# Antibody variants against a Modestobacter anti-sigma factor antagonist

The target was an anti-sigma factor antagonist from Modestobacter.

Target sequence: MSAPSGTRDLDVRVGMIDGGCTVTVVGEVDTLGAPVLGGCLDELLACPDVRAVELDLSGVTFLDSAGLTVLVRAHRTAEGSGRVLRLRCGTGRAVLRPLQLTGLVDVLTLADAPDGLSRHLNV

Starting antibody Fv, numbered sequentially along each chain: VH: QVQLVQSGAEVKKPGSSVKVSCKASGYTSDDDIVHWVRQAPGQGLEWIGVIDPFIGFAAYNQKFKGRATITADKSTSTAYMELSSLRSEDTAVYYCARERFEDPYHISPFDVWGQGTLVTVSS VL: QIQLTQSPSSLSASVGDRVTITCSASSSDSSVYWYQQKPGKAPKAWIYKTSNLASGVPSRFSGSGSGTDYTLTISSLQPEDFATYYCQQYFNGIWTFGGGTKVEIK

The two are predicted to dock like this:
Amino acid sequence: MSAPSGTRDLDVRVGMIDGGCTVTVVGEVDTLGAPVLGGCLDELLACPDVRAVELDLSGVTFLDSAGLTVLVRAHRTAEGSGRVLRLRCGTGRAVLRPLQLTGLVDVLTLADAPDGLSRHLNV
Amino acid sequence: QVQLVQSGAEVKKPGSSVKVSCKASGYTSDDDIVHWVRQAPGQGLEWIGVIDPFIGFAAYNQKFKGRATITADKSTSTAYMELSSLRSEDTAVYYCARERFEDPYHISPFDVWGQGTLVTVSS
Amino acid sequence: QIQLTQSPSSLSASVGDRVTITCSASSSDSSVYWYQQKPGKAPKAWIYKTSNLASGVPSRFSGSGSGTDYTLTISSLQPEDFATYYCQQYFNGIWTFGGGTKVEIK
């Protein structure tokens, strides 16, 4: 399917860095956008020279169950191959709240979380 | 301040469904996350699930997955919990409760509760 | 499965007594929340983030703990403190309540 007018565009950009890459995502990761992101991550996590992926979700405005499934699959693939997948979530409710409500904030590796990220700080 | 008013008591037969409503009034906001909790007669509190109406995302206690459906209508400030395939052990008072979203990294207490809705399941 | 174990399940004490209720999690690095419930009423938020009193809660109440072990203490029990107290914790997308501790005044 082409990405014509009338659909919400998802922009996925890959930047190469030493030992890995940065993936920057802007827009909606929904039923339409999730396969685009998923395909990108599948390719990168299959590349022998990519040992780390920093996934920048700070520009994401919507994340539904299709998007969450892509993140879980990428996490499992990275762990199974000894690679690192780190998520930069920013402060956006659209990303952080779905991760909190599903418990994935305690599973995924969050690069920009406060020290000892927890929904219940013990301090 | 915010008040949560629930629908009235219901008597149901085994195998049927119930849908309980929870209407917010007063100073309502996009930050009002709604939880559902039940309490069987003489028993403790049991969390059912949650909805963040602003992002349209619901999550559930695994015990109720497949039977509970939590939805919200932002235009009426009303949340709903539907429980299907009812059995006698589902007899309980069902509460809605507000968690105020304040910070993407923190969980808040359930600081406002509805009055409760008694659901009785008997043949 | 995450469980919160409250102890005791009930207690009976005299006015002026010091009362301690415990809440133990099977695994957690999260703080604990406490709710007071009187018969026929919805629960009320009582203590949040382990040690912070909700608005209007008397200073005779306190909370403490870390890791898996948390307490609610009433320094000098009053007749209006008759209630059931529940602890609560969030972990891995699940909000869990303890079994409750019923406090009765002798």

Nothing here was measured: all structures and effects on binding are computed predictions.

## 1. Light-chain I94P

Light-chain Ile94, in CDR-L3, had no stable contact with the target. The I94P variant was expected to bind more tightly than the starting design. Proline made no stable contact either, so the contacts did not explain the gain, though its ring may have restrained the loop in a useful conformation. This variant became the current lead.

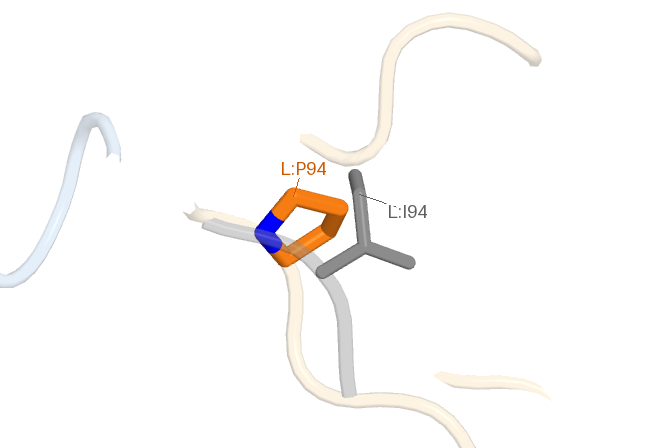
Light-chain I94P, with the old side chain gray and the new one orange; target residues, blue in close-ups, are too distant to appear here. Throughout, dashed lines are the polar contacts of just the one model drawn; the description keeps to bonds found in a majority of the models.

## 2. Heavy-chain F57T/Y105M

Heavy-chain Phe57, in CDR-H2, lay against target Leu68, Pro98, Leu101 and Thr102, while Tyr105, in CDR-H3, had no settled contact in this lead. F57T/Y105M greatly weakened predicted affinity and was dropped. The complex could not be modelled with confidence, leaving the new contacts unknown. Threonine may have been too small and polar for that largely hydrophobic patch, but the two effects could not be separated.

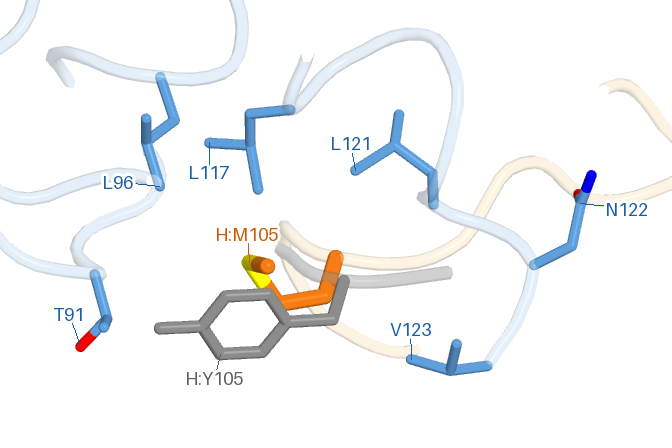
Heavy-chain Y105M with target Thr91, Leu96, Leu117, Leu121, Asn122 and Val123.

## 3. Light-chain D29V

Light-chain Asp29, in CDR-L1, only grazed target Gly116 and Ser118. Introducing D29V gave looser predicted binding, and the lead was kept. Valine found no lasting contact, and the antibody shifted on the target. With so little contact to lose, the cause may have been a change in loop shape or charge.

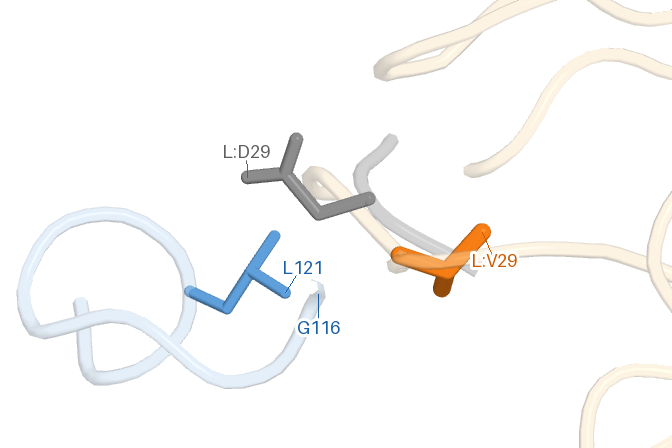
Light-chain D29V with target Gly116 and Leu121.

## 4. Heavy-chain D31E/E99S

Heavy-chain Asp31, in CDR-H1, formed a salt bridge with target Arg93, and Glu99, in CDR-H3, formed one with target Arg97. After D31E/E99S, the antibody was predicted to hold the target more tightly than the current lead did, and both substitutions were carried forward.

Glu31 reached both arginines, while Ser99 had no stable contact. The pose shifted: heavy-chain Phe101 left target Arg93 for Gln100 and Leu101, heavy-chain Ala59 gained target Thr102, and heavy-chain Pro104 lost target Thr91 and Leu96. This reseating may have improved the fit, but neither substitution could be credited from this variant alone.

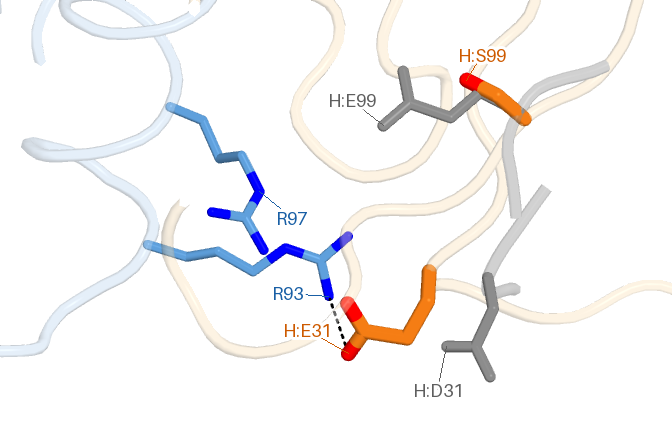
Heavy-chain D31E/E99S with target Arg93 and Arg97, the old antibody superimposed on the new pose.

## 5. Heavy-chain F101D

Heavy-chain Phe101, in CDR-H3, rested against target Arg97, Gln100 and Leu101. What F101D did to predicted binding was leave it about the same, so the lead stood. Aspartate formed salt bridges with target Arg93 and Arg97, and Arg97 exchanged heavy-chain Glu31 for Asp52 as a partner. The new charge pairing plausibly offset the lost aromatic packing.

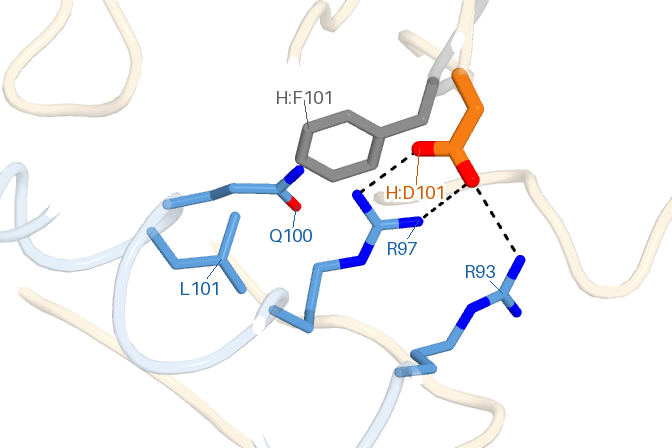
Heavy-chain F101D with target Arg93, Arg97, Gln100 and Leu101.

## 6. Heavy-chain Y105T

Heavy-chain Tyr105 now touched Pro114 and Leu117 in a loop near the target's C-terminus. The Y105T variant was expected to bind about as tightly as the current lead and was not adopted. Threonine kept both contacts and added target Gly116, suggesting that this loop did not require an aromatic ring.

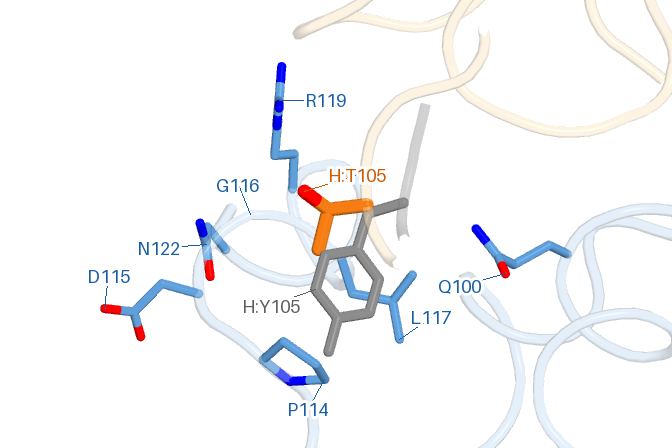
Heavy-chain Y105T with nearby target residues, including Pro114, Gly116 and Leu117.

## 7. Heavy-chain D30E

Heavy-chain Asp30, in CDR-H1, hydrogen-bonded to target Arg93 through its backbone. D30E left predicted affinity essentially as it was, and the lead was unchanged. Glutamate preserved that bond and added a salt bridge to the same arginine. The cost of desolvating and ordering a longer charged side chain may have cancelled the attraction.

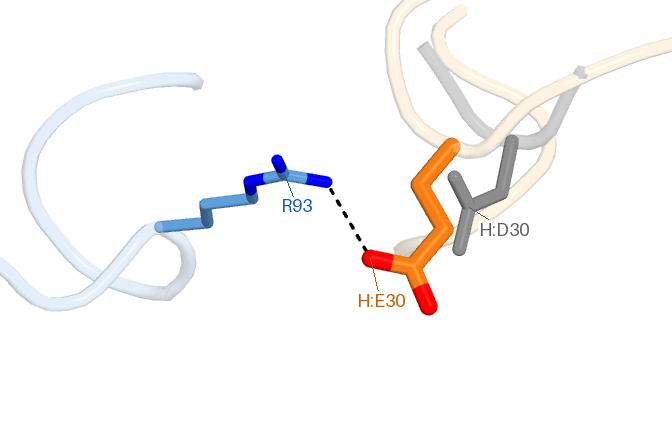
Heavy-chain D30E with target Arg93.

## 8. Heavy-chain F57M

Heavy-chain Phe57 covered target Asp64, Leu68, Pro98, Leu101 and Thr102. With F57M introduced, modelled binding was looser, so phenylalanine stayed. Methionine reached most of the patch but missed target Thr102, which also lost its contact with heavy-chain Ala59. A flexible chain probably filled this site less well than a flat, rigid ring, despite also being hydrophobic.

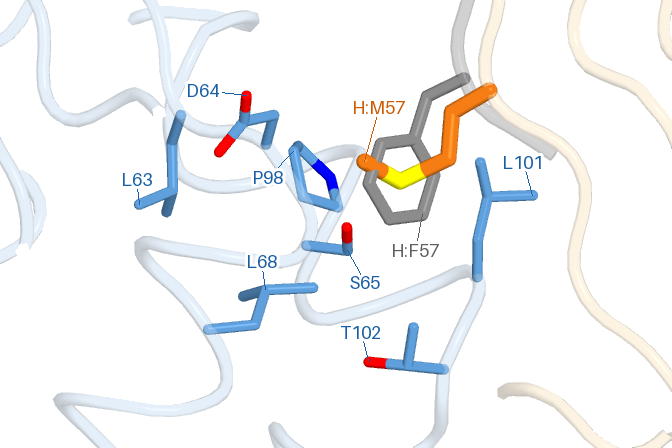
Heavy-chain F57M with the target patch around Asp64, Leu68, Pro98, Leu101 and Thr102.

## 9. Heavy-chain F101H

The ring of heavy-chain Phe101 lay along target Arg97, Gln100 and Leu101. After F101H, the antibody was predicted to hold on about as tightly as the current lead, which was retained. Histidine stayed against target Arg97 and hydrogen-bonded to it and to Gln100, but lost Leu101. As with aspartate, polar interactions appeared to replace nonpolar ones at little net cost.

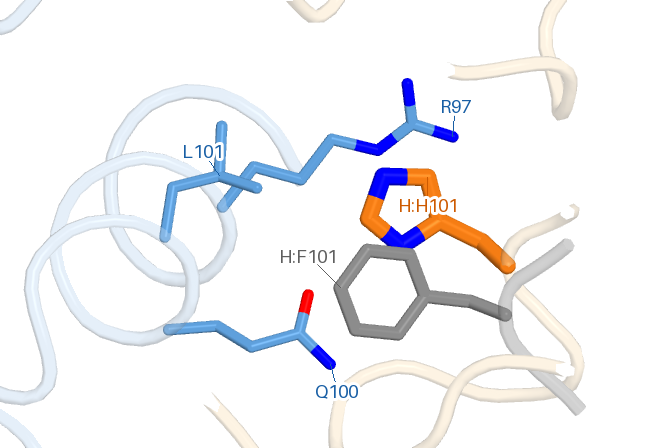
Heavy-chain F101H with target Arg97, Gln100 and Leu101.

## 10. Light-chain D29Y/W95R

In this lead, light-chain Asp29 contacted target His120, and Trp95, in CDR-L3, leaned on target Leu101. The predicted effect of D29Y/W95R was to weaken binding, and the pair was set aside. Tyr29 merely brushed target Arg119 and His120, and Arg95 had no stable partner. Replacing an indole beside a leucine with a charged group was a plausible cost, but losing Asp29 could also have contributed, as D29V suggested.

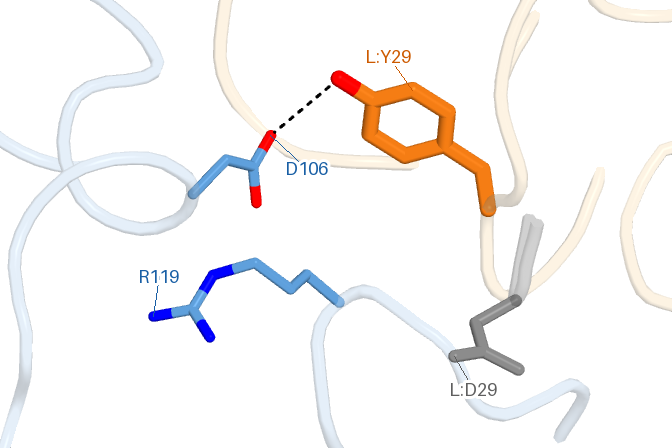
Light-chain D29Y with target Asp106 and Arg119, the old antibody superimposed on the new pose.

## 11. Heavy-chain Y105I

Heavy-chain Tyr105 sat against target Pro114 and Leu117. One would have expected the Y105I variant to bind about as tightly as the current lead, which stayed in place. Isoleucine retained both contacts and made a backbone hydrogen bond to target Gln100, while heavy-chain Phe101 lost target Gln100 and Leu101. A smaller, branched side chain again seemed sufficient here.

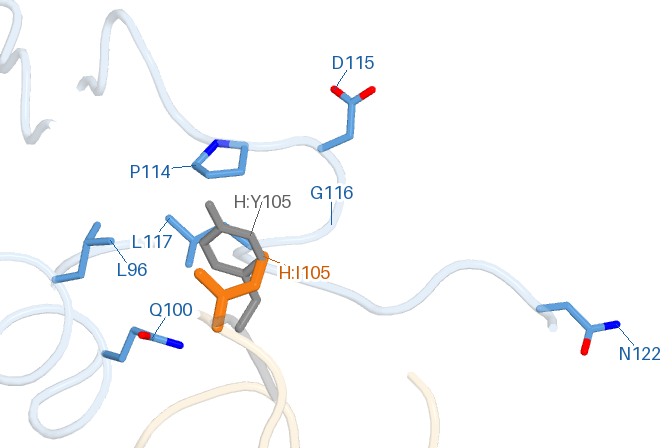
Heavy-chain Y105I with nearby target residues, including Gln100, Pro114 and Leu117.

## 12. Light-chain Q89E

Light-chain Gln89, in CDR-L3, made only glancing contact with target Arg119. Q89E left computed affinity about where it was and was not kept. Glutamate formed a salt bridge with that arginine, while heavy-chain Phe101 lost target Leu101. Desolvation or the lost packing may have absorbed any benefit.

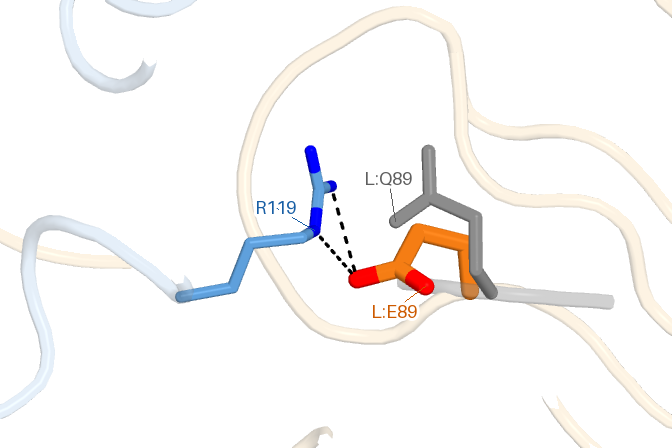
Light-chain Q89E with target Arg119.

## 13. Heavy-chain F57W

Heavy-chain Phe57 occupied the patch formed by target Asp64, Leu68, Pro98, Leu101 and Thr102. Introducing F57W produced far looser predicted binding, and the lead stood.

Tryptophan kept all those contacts and added a hydrogen bond to the backbone of target Leu63. However, heavy-chain Ile55, Ala59 and Phe101 lost target Pro98, Thr102 and Leu101, respectively. The larger ring may have pushed the surrounding residues off the target helix, although contacts were also gained elsewhere and did not fully explain so large a loss.

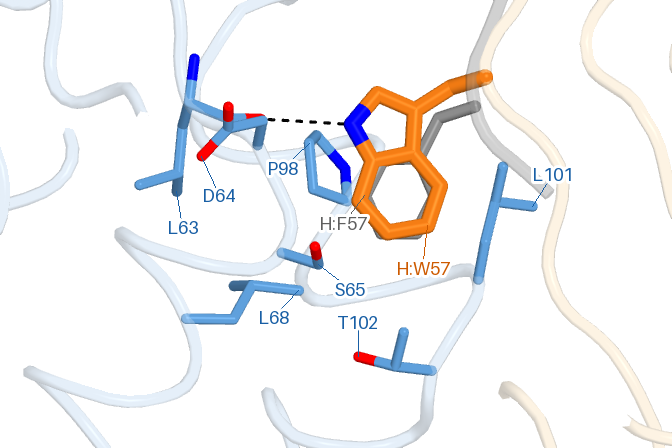
Heavy-chain F57W with the target patch around Leu63, Leu68, Pro98, Leu101 and Thr102.

## 14. Heavy-chain E31D

Heavy-chain Glu31 bridged target Arg93 and Arg97, and E31D restored the starting residue while retaining Ser99. After this substitution, the antibody was predicted to hold the target more tightly, and the variant became the current lead.

Asp31 paired with target Arg97 alone. That arginine also gained a salt bridge from heavy-chain Asp52 and took over the backbone hydrogen bond of heavy-chain Asp30, while heavy-chain Tyr105 gained target Leu96. The shorter acid may have let these groups converge on Arg97. Because this lead differed from variant 1 only by E99S, that substitution was the likely source of the gain in variant 4.

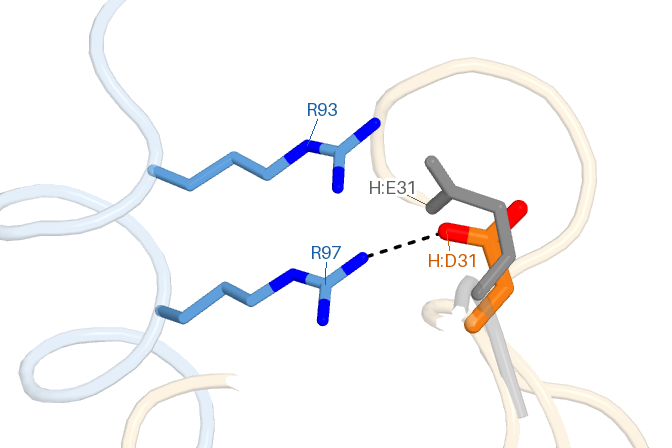
Heavy-chain E31D with target Arg93 and Arg97.

## 15. Light-chain P94V

Light-chain Pro94 only just reached target Thr102. What P94V did to predicted binding was weaken it greatly, so proline stayed. Valine had no stable contact and the pose shifted. Light-chain Trp95 lost target Leu101, and the hydrogen bonds around target Gln100 rearranged. With both valine and isoleucine faring worse than proline, the likeliest explanation was that proline shaped CDR-L3 and positioned its neighbours.

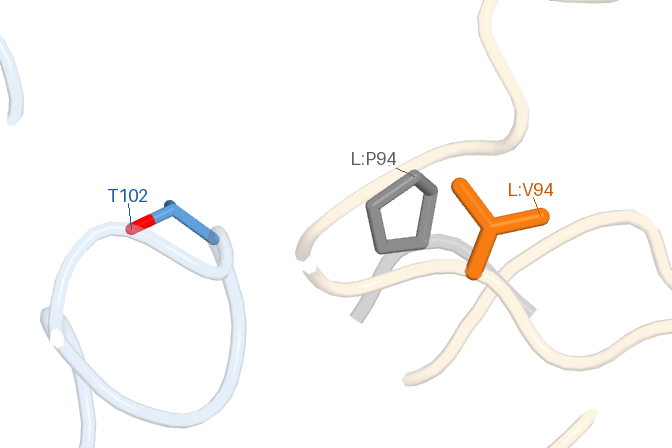
Light-chain P94V with target Thr102.

## 16. Heavy-chain D30Y

The backbone of heavy-chain Asp30 now hydrogen-bonded to target Arg97. D30Y weakened predicted affinity and was dropped. Tyrosine lay against target Arg93 and moved its backbone bond there, and heavy-chain Asp52 and Ile55 also engaged that arginine. Since glutamate had been tolerated, the loss of negative charge near the two arginines was a reasonable explanation.

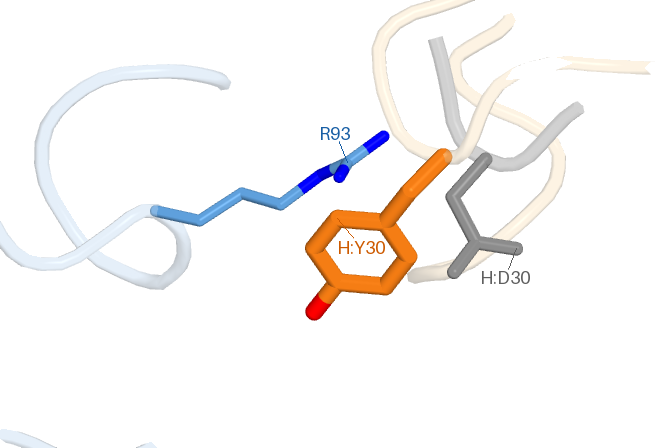
Heavy-chain D30Y with target Arg93.

## 17. Heavy-chain D31G/Y105V

Heavy-chain Asp31 paired with target Arg97, while heavy-chain Tyr105 contacted target Leu96, Pro114 and Leu117 and made a backbone hydrogen bond to Gln100. With D31G/Y105V introduced, modelled binding was looser, and the lead was kept.

Gly31 lost the salt bridge, although heavy-chain Asp30 gained one with target Arg93. Val105 kept its contacts except for target Leu96. The earlier tolerance of threonine and isoleucine at 105 pointed toward D31G as the main cost, but no variant isolated it.

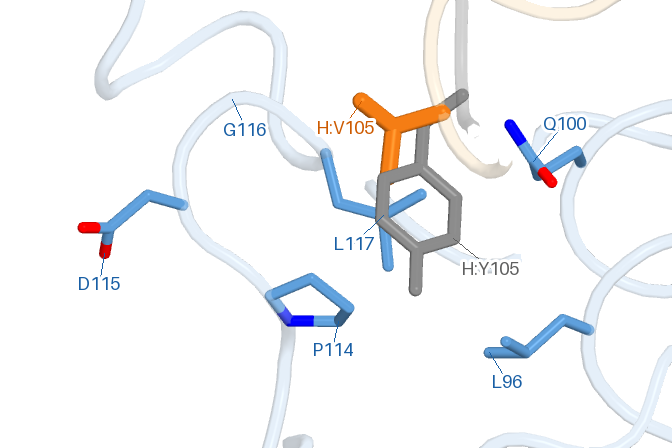
Heavy-chain Y105V with nearby target residues, including Leu96, Gln100, Pro114 and Leu117.

## The final lead and what the predictions favored

The best design was variant 14, which differed from the start by heavy-chain E99S and light-chain I94P. It was predicted to bind far more tightly than the starting antibody, with a confidently modelled interface.

Final sequence: VH: QVQLVQSGAEVKKPGSSVKVSCKASGYTSDDDIVHWVRQAPGQGLEWIGVIDPFIGFAAYNQKFKGRATITADKSTSTAYMELSSLRSEDTAVYYCARSRFEDPYHISPFDVWGQGTLVTVSS VL: QIQLTQSPSSLSASVGDRVTITCSASSSDSSVYWYQQKPGKAPKAWIYKTSNLASGVPSRFSGSGSGTDYTLTISSLQPEDFATYYCQQYFNGPWTFGGGTKVEIK

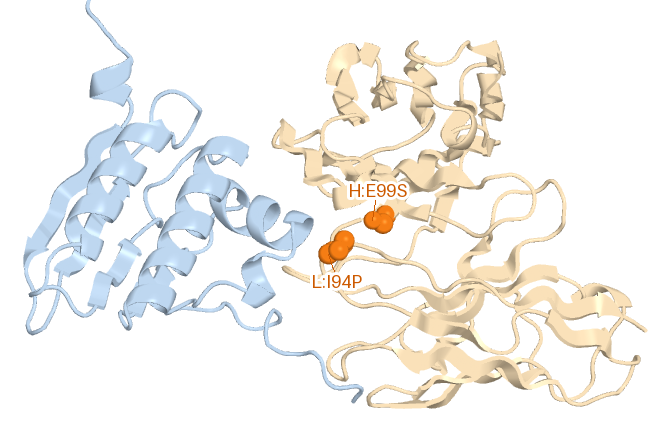
The final complex, with the target pale blue, the antibody pale orange and the side chains that differ from the start as orange spheres.

The predictions favored an antibody that gripped the target's helical stretch from Arg93 to Thr102 with two kinds of chemistry. At the basic end, heavy-chain Asp31, Asp52 and the backbone of Asp30 converged on target Arg97. Either acid served at heavy-chain 30, aspartate was preferred at 31, and serine did better than glutamate at 99. At the hydrophobic end, heavy-chain 57 called for phenylalanine, with heavy-chain Val50 and Ala59 and light-chain Trp95 joining it around target Leu101. Proline was favored at light-chain 94, probably to set the loop whose Asn92 and Gly93 hydrogen-bonded to target Gln100.

Heavy-chain 101 and 105 were more permissive, the first accepting aspartate or histidine and the second threonine or isoleucine. The predictions argued against a bulkier or more flexible residue at heavy-chain 57, removing the CDR-H1 acids, or replacing light-chain Asp29, Pro94 or, less certainly, Trp95. Extra salt bridges alone brought no predicted gain.